Side-chain changes in a nanobody designed against a PilT domain protein

The target was a PilT domain protein from Acidobacteriota: MSRIFWDTNVFIYLFENHAIHQKEAMALRTKMLVRGDELITSWVTVGEIQVQSPRRASIGNYSKYRDVIVQTARVLAFEEVASDRYREVRQLTSVRGPDAMQLACAAAAGVEIFVTNDKKLHGLQVPGIHFIASIASAEHLL

The starting binder was a nanobody of 114 residues: QVQLVESGGGLVQAEGSLRLSCLVSGDALNFNIVGWYRQAPGKQREFVARILLDGDTEYADSVRGRFTISKDNSKKTLYLQMGSLQPEDTAVYYCRLDLKKPYWGQGTQVTVSS

The predicted pose of the binder on its target:
Amino acid sequence: MSRIFWDTNVFIYLFENHAIHQKEAMALRTKMLVRGDELITSWVTVGEIQVQSPRRASIGNYSKYRDVIVQTARVLAFEEVASDRYREVRQLTSVRGPDAMQLACAAAAGVEIFVTNDKKLHGLQVPGIHFIASIASAEHLL
Amino acid sequence: QVQLVESGGGLVQAEGSLRLSCLVSGDALNFNIVGWYRQAPGKQREFVARILLDGDTEYADSVRGRFTISKDNSKKTLYLQMGSLQPEDTAVYYCRLDLKKPYWGQGTQVTVSS
């Protein structure tokens, strides 16, 4: 029973028809559900989903995606503990912006896997995160 | 809060058929594993059938070939078509939805007379 953090693009792949990555996201989601793993993300995810597509920006689609995320995941706020972890992320890595906030939230919660297809993040060592892995690698590790 | 409401249970003779329905609030029928479980008196709740995210279906061996699970996202309804019913199928049938945690309906009684 693991705590698994998804970055924004993993949710997008689950929600939208991407030939390869949607199937990978579905497989990961299915395995986590069968295992009883906890899905975690942050409000940064909810914010980013709203602004990355005109289709998602419509009120109907925004409410749908937000509601699905809130129903399926524990959504972390960027509060005091995460702000301390953000300082550590910025000191330990060159990561900035939303990625640093996502890593900080995940580290504050203590997660087994931070799931992202962003290869720039895969080599990072962040205290509080055991693995940073692609969708396919995360599914295999479980 | 997600709500699950089962219906369609009742008394039926052996070899008969029933169709169970489960109305699911909101858009929760999508992007999640949905399924049916059952509990006979004095027994543990057991898996019957489920639909995975990719649309694949899985069945308990005891019901394979006799039961068919399906869903209609536009009607927000999960179905269980039960055929060739036997007295051993007598149970309370529960709809289950896997979100952050499993959510259960109140159940619907199916009674199969010999």

The site was mostly helical. It included the target's hydrophobic Leu14 and Phe15, a stretch bearing Met26, Arg29, Thr30, Leu33 and Val34, and another running from Lys64 through Thr72 to Ala73 in a loop and Arg74 in a strand. The nanobody met it mainly with its three binding loops, CDR1, CDR2 and CDR3. Numbering is sequential along each chain and follows no antibody scheme.

All structures and binding effects described here were computed, not measured. Each mutant was compared with the parent sequence, meaning the best design up to that point.

1. The first mutant had arginine in place of Lys100, a CDR3 residue that hydrogen-bonded to the target backbone at Val70 and Gln71 and lay along Gln71, Thr72 and Ala73. The change was predicted to be tolerated, without gain, and was not kept. Arginine preserved the backbone bond to Gln71 but lost the bond to Val70. It also reached the target's Arg74, where repulsion between positive charges may have offset the added contact.

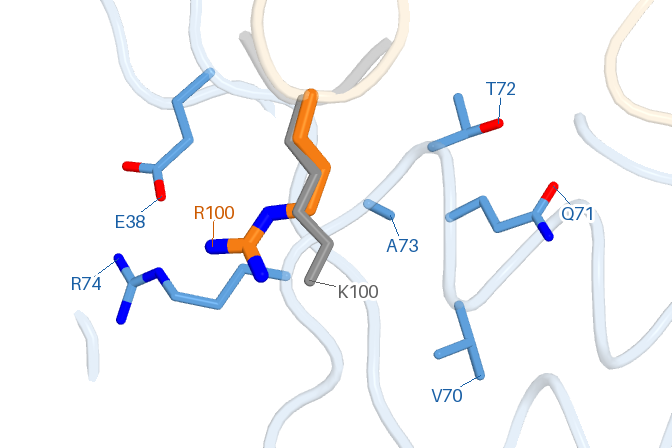
Arginine (orange) in place of Lys100 (gray), with target residues in blue, including Val70, Gln71 and Arg74. Throughout, dashed lines are the polar contacts of just the one model drawn; a bond that most other predictions lack is treated as absent in the text.

2. In CDR2, serine in place of Leu52 was combined with asparagine in place of Asp54. The leucine had rested against target Thr30, while the aspartate grazed target Met26. This mutant was a poorer predicted binder and was dropped. Asparagine still grazed Met26, but serine hardly reached Thr30. Lost packing at position 52 is a plausible cause, although the changes were not tested separately.

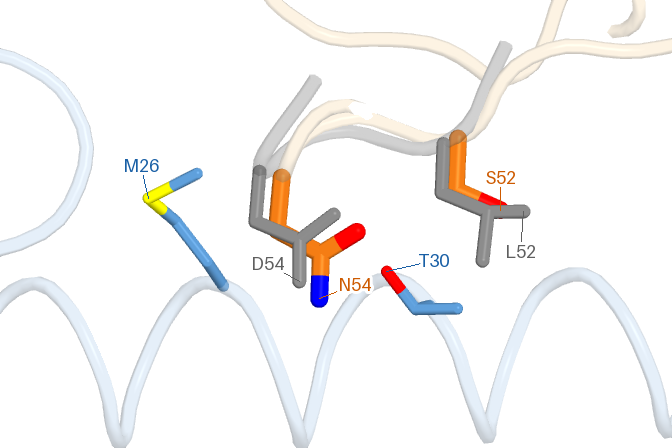
Serine in place of Leu52 and asparagine in place of Asp54, beside target Met26 and Thr30.

3. Arginines were put in place of both Leu53, which lay against target Met26 and Arg29, and Asp54, at the edge of Met26. The pair was predicted to be severely damaging and was discarded. No reliable binding arrangement emerged, so the new contacts are unknown. Long, positive side chains may have been hard to accommodate near the positive Arg29.

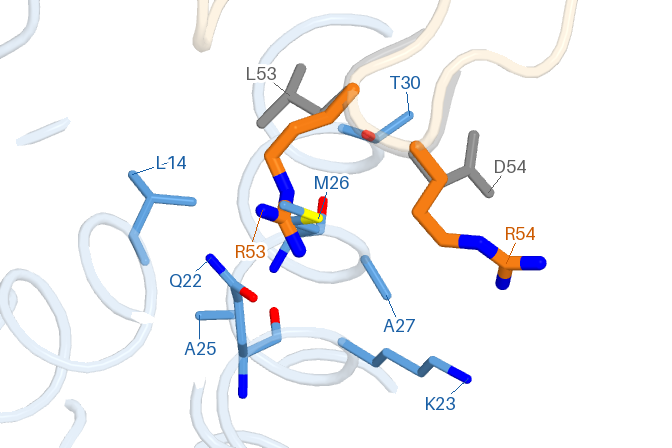
Arginines in place of Leu53 and Asp54, overlaid on the parent's pose near target Leu14, Lys23, Met26 and Thr30.

4. Tyrosine in place of Arg50 altered a CDR2 residue that only brushed target Val34. The result was a far poorer predicted binder, so arginine stayed. The mutant could not be placed on the target with confidence, and the faint original contact does not explain so large a loss.

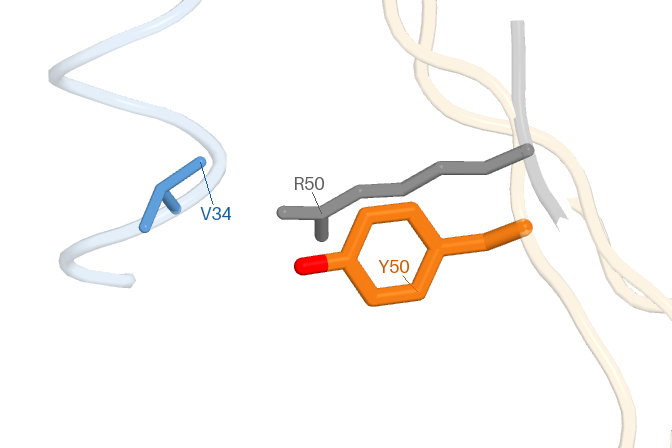
Tyrosine in place of Arg50, near target Val34.

5. This mutant carried alanine in place of Asp27, a CDR1 residue touching target Lys64, and methionine in place of Leu53, beside target Met26 and Arg29. Predicted binding was about the same, and the parent sequence stood. Alanine gave up Lys64 and skimmed target Gln71, while methionine kept leucine's partners and added target Leu14. Elsewhere, binder Gly26 gained a backbone hydrogen bond to Gln71, and binder Asp98 met target Leu33. Gains and losses may have cancelled.

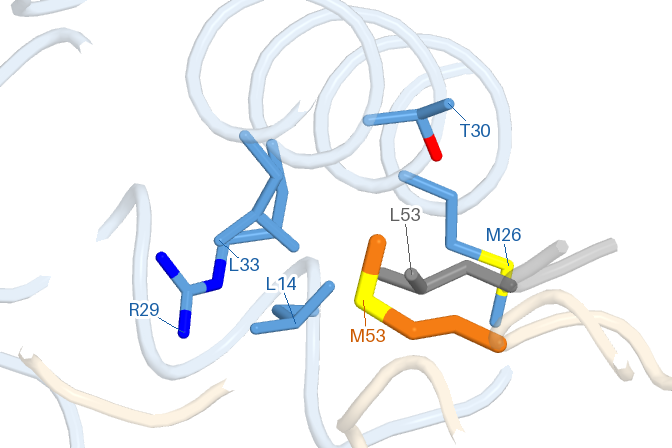
Methionine in place of Leu53, among target Leu14, Met26, Arg29, Thr30 and Leu33.

6. In CDR1, tryptophan in place of Asp27 came with tyrosine in place of Phe31. The aspartate had touched target Lys64, and the phenylalanine sat against the target's Leu14, Phe15 and Val68. The mutant was a better predicted binder and became the parent sequence. Tyrosine held the same hydrophobic patch, and tryptophan spanned Lys64 and Val68, although binder Leu52 lost its packing with target Thr30. Broader aromatic coverage may have helped, but this comparison alone could credit neither change.

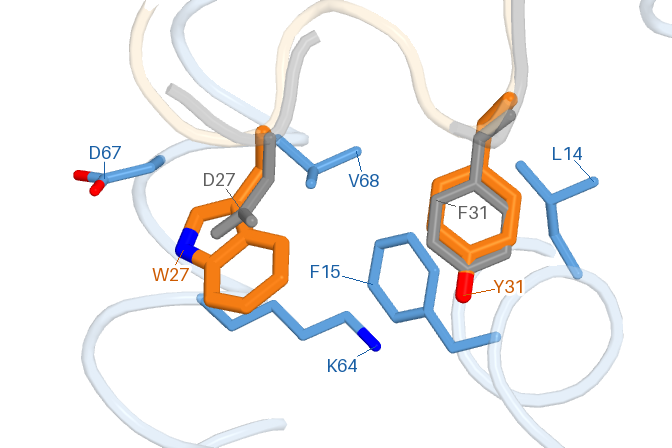
Tryptophan in place of Asp27 and tyrosine in place of Phe31, with target Leu14, Phe15, Lys64 and Val68.

7. Aspartate in place of Trp27 was paired with arginine in place of Lys100. In the parent, tryptophan covered target Lys64 and Val68, and lysine shared a backbone hydrogen bond with target Gln71. The pair was predicted to be tolerated but offered no advantage and was not kept. Aspartate touched only Lys64, while arginine kept the backbone bond and again lay along target Thr72, Ala73 and Arg74. This mutant differed from the first only by Tyr31, which indirectly suggests that tyrosine mattered more than tryptophan to the preceding gain.

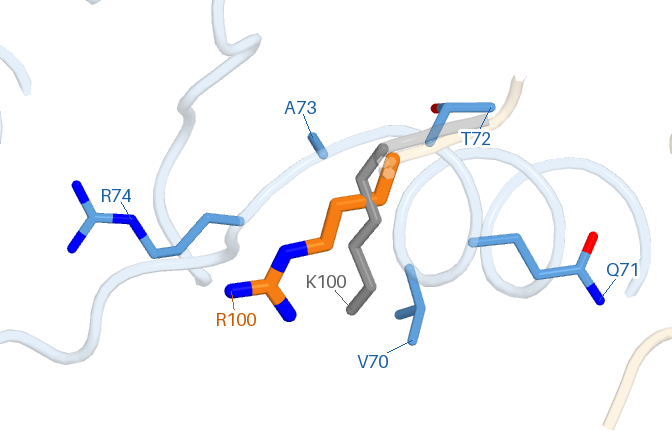
Arginine in place of Lys100, alongside target residues Val70 to Arg74.

8. The next changes were valine in place of Leu53, which contacted target Met26 and Arg29, and alanine in place of Leu99, which leaned on target Gln71 from CDR3. Together they were predicted to be advantageous, and both entered the parent sequence. Valine kept leucine's partners and added packing and a backbone hydrogen bond with target Thr30, whereas alanine made only glancing contacts. Binder Leu52 regained Thr30, and binder Tyr31 formed a backbone hydrogen bond to Arg29. Shorter side chains may have let the loops settle closer, though neither change was isolated.

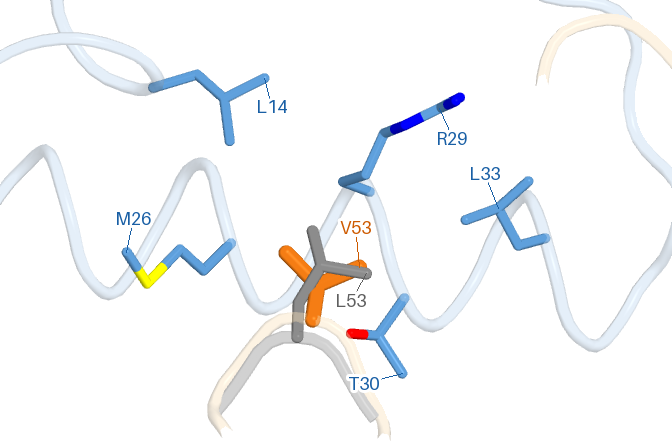
Valine in place of Leu53, with target residues including Met26, Arg29 and Thr30.

9. Tyrosine was tried in place of Leu52, the neighbour of target Thr30. This gave a far poorer predicted binder, and leucine was retained. The ring reached target Val34 as well as Thr30, but distant contacts shifted. Binder Trp27 lost target Val68, binder Lys100 traded packing with target Ala73 for Gln71, and binder Tyr31 gained target Lys64. The bulkier residue may have disturbed the seating of the whole nanobody.

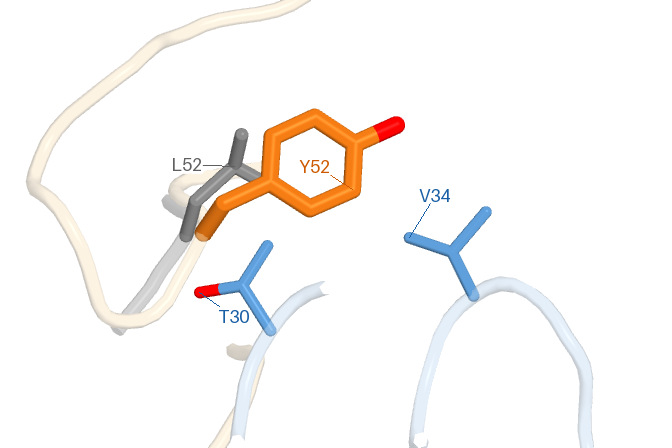
Tyrosine in place of Leu52, beside target Thr30 and Val34.

10. Valines went in place of Arg50, on the fringe of target Val34, and Lys100, which bonded to the target backbone at Val70 and Gln71 and touched Thr72 and Ala73. The combination was predicted to be strongly damaging and was rejected. Val50 had no stable target contact. Val100 kept the Gln71 bond and nearby packing but lost the bond to Val70. Either change could have been responsible.

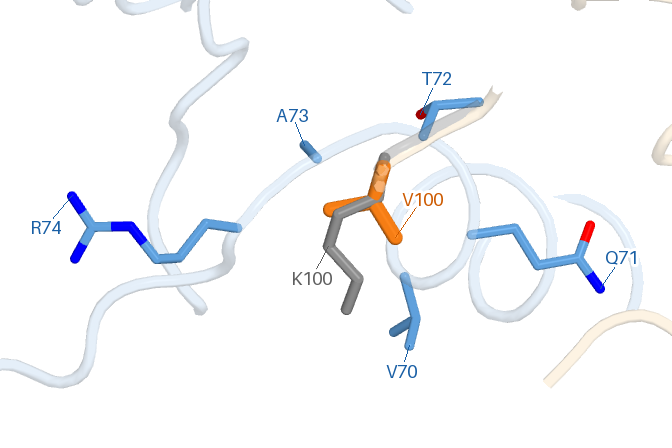
Valine in place of Lys100, alongside target residues Val70 to Arg74.

11. Leucine in place of Arg50 was a single change at the residue skimming target Val34. Predicted binding was far poorer, and the parent sequence stood. Leucine found no lasting partner, binder Trp27 lost target Val68, and new contacts with target Lys64 and Gln71 did not compensate. Since every replacement of Arg50 fared badly, its charge or its support of the loops may have mattered, though its direct contacts show neither.

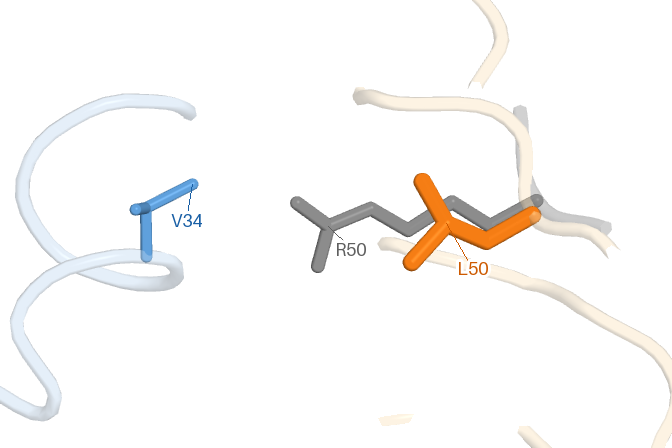
Leucine in place of Arg50, near target Val34.

12. Methionine was put in place of Ile33, a CDR1 residue resting on the target's Leu33. The mutant was neither a better nor a poorer predicted binder and was not adopted. Methionine kept that contact, although binder Tyr31 lost its backbone bond to target Arg29. Either hydrophobic side chain apparently served here.

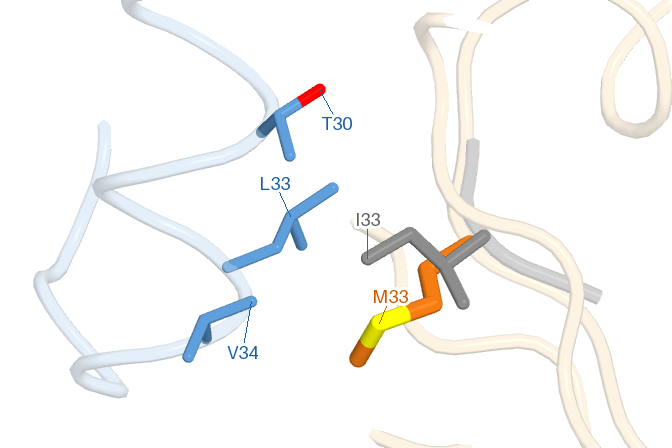
Methionine in place of binder Ile33, facing target Thr30, Leu33 and Val34.

13. Aspartate in place of Trp27, which covered target Lys64 and Val68, was combined with phenylalanine in place of Leu52, next to target Thr30. The changes were predicted to be very damaging, and neither was kept. Aspartate scarcely reached tryptophan's partners, while phenylalanine extended to target Val34, as tyrosine had. Because Asp27 had been tolerated in an earlier parent, the ring at position 52 was the likelier cause.

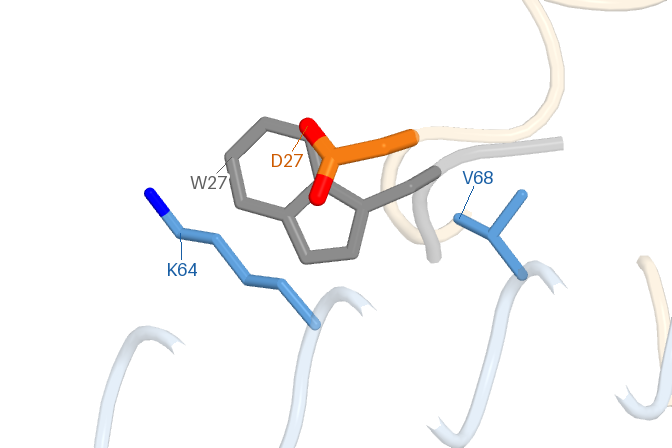
Aspartate in place of Trp27, beside target Lys64 and Val68.

14. Isoleucine went in place of Ala99, which had only light contact with target Arg29, Leu33, Gln71 and Thr72. A better predicted binder resulted, and it became the parent sequence. Isoleucine nestled against Gln71 and Thr72 and made a backbone hydrogen bond to Arg29. Binder Tyr31, Ile33 and Lys100 gained packing with target Lys64, Thr30 and Gln71, respectively. This closer fit may have outweighed the loss of Gln71's contact with binder Val2 and its backbone bond with Lys100.

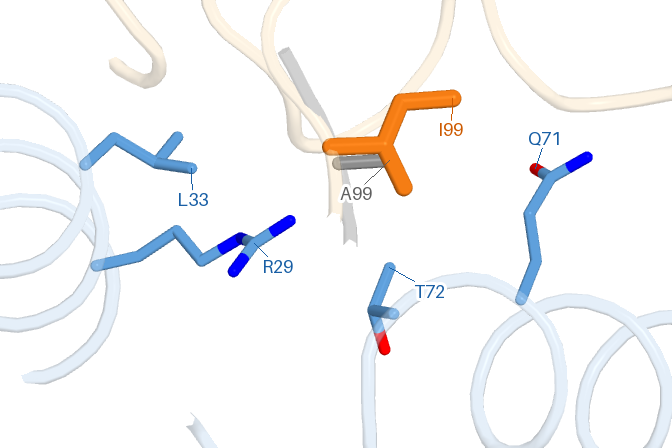
Isoleucine in place of Ala99, among target Arg29, Leu33, Gln71 and Thr72.

15. Serine was tried in place of Ile99, which bonded to target Arg29 and lay against Gln71 and Thr72. The change was predicted to be tolerated, with no gain, so isoleucine remained. Serine instead hydrogen-bonded to the backbone of Gln71. Binder Val2 regained Gln71, while binder Ile33 lost target Thr30. A polar bond apparently could substitute for packing, so size alone does not explain this position.

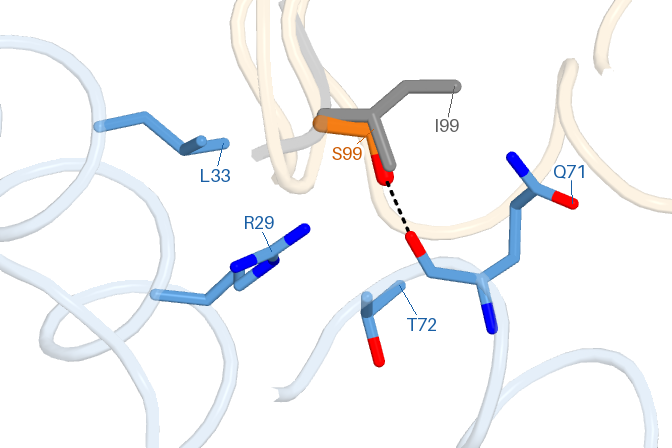
Serine in place of Ile99, among target Arg29, Leu33, Gln71 and Thr72.

The best design overall was mutant 14, with tryptophan in place of Asp27, tyrosine in place of Phe31, valine in place of Leu53 and isoleucine in place of Leu99. It was a far better predicted binder than the starting nanobody, and its interface was modelled with confidence.

Its sequence was: QVQLVESGGGLVQAEGSLRLSCLVSGWALNYNIVGWYRQAPGKQREFVARILVDGDTEYADSVRGRFTISKDNSKKTLYLQMGSLQPEDTAVYYCRLDIKKPYWGQGTQVTVSS

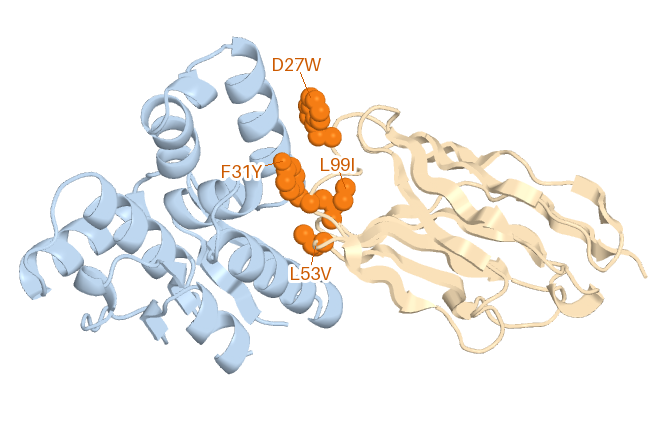
The final complex, with the target pale blue, the binder pale orange and side chains that differ from the start as orange spheres.

Against this target, the predictions favor an aromatic residue at binder position 31, preferably tyrosine, over the target's Leu14, Phe15 and Val68. Tryptophan at 27 extended that coverage but appeared dispensable. Binder Asn32, never varied, hydrogen-bonded to target Arg29, and position 33 accepted isoleucine or methionine against target Leu33.

In CDR2, they favor modest aliphatic side chains, Leu52 against target Thr30 and Val53 against Met26, Arg29 and Thr30, with Arg50 preserved despite its slight contact. In CDR3, they favor isoleucine or serine at 99 to engage target Gln71, and lysine at 100 to bond with the target backbone at Val70 and Ala73, with arginine tolerated there. They argue against replacing Arg50, putting an aromatic ring at 52, pairing serine at 52 with asparagine at 54, or placing arginines at both 53 and 54.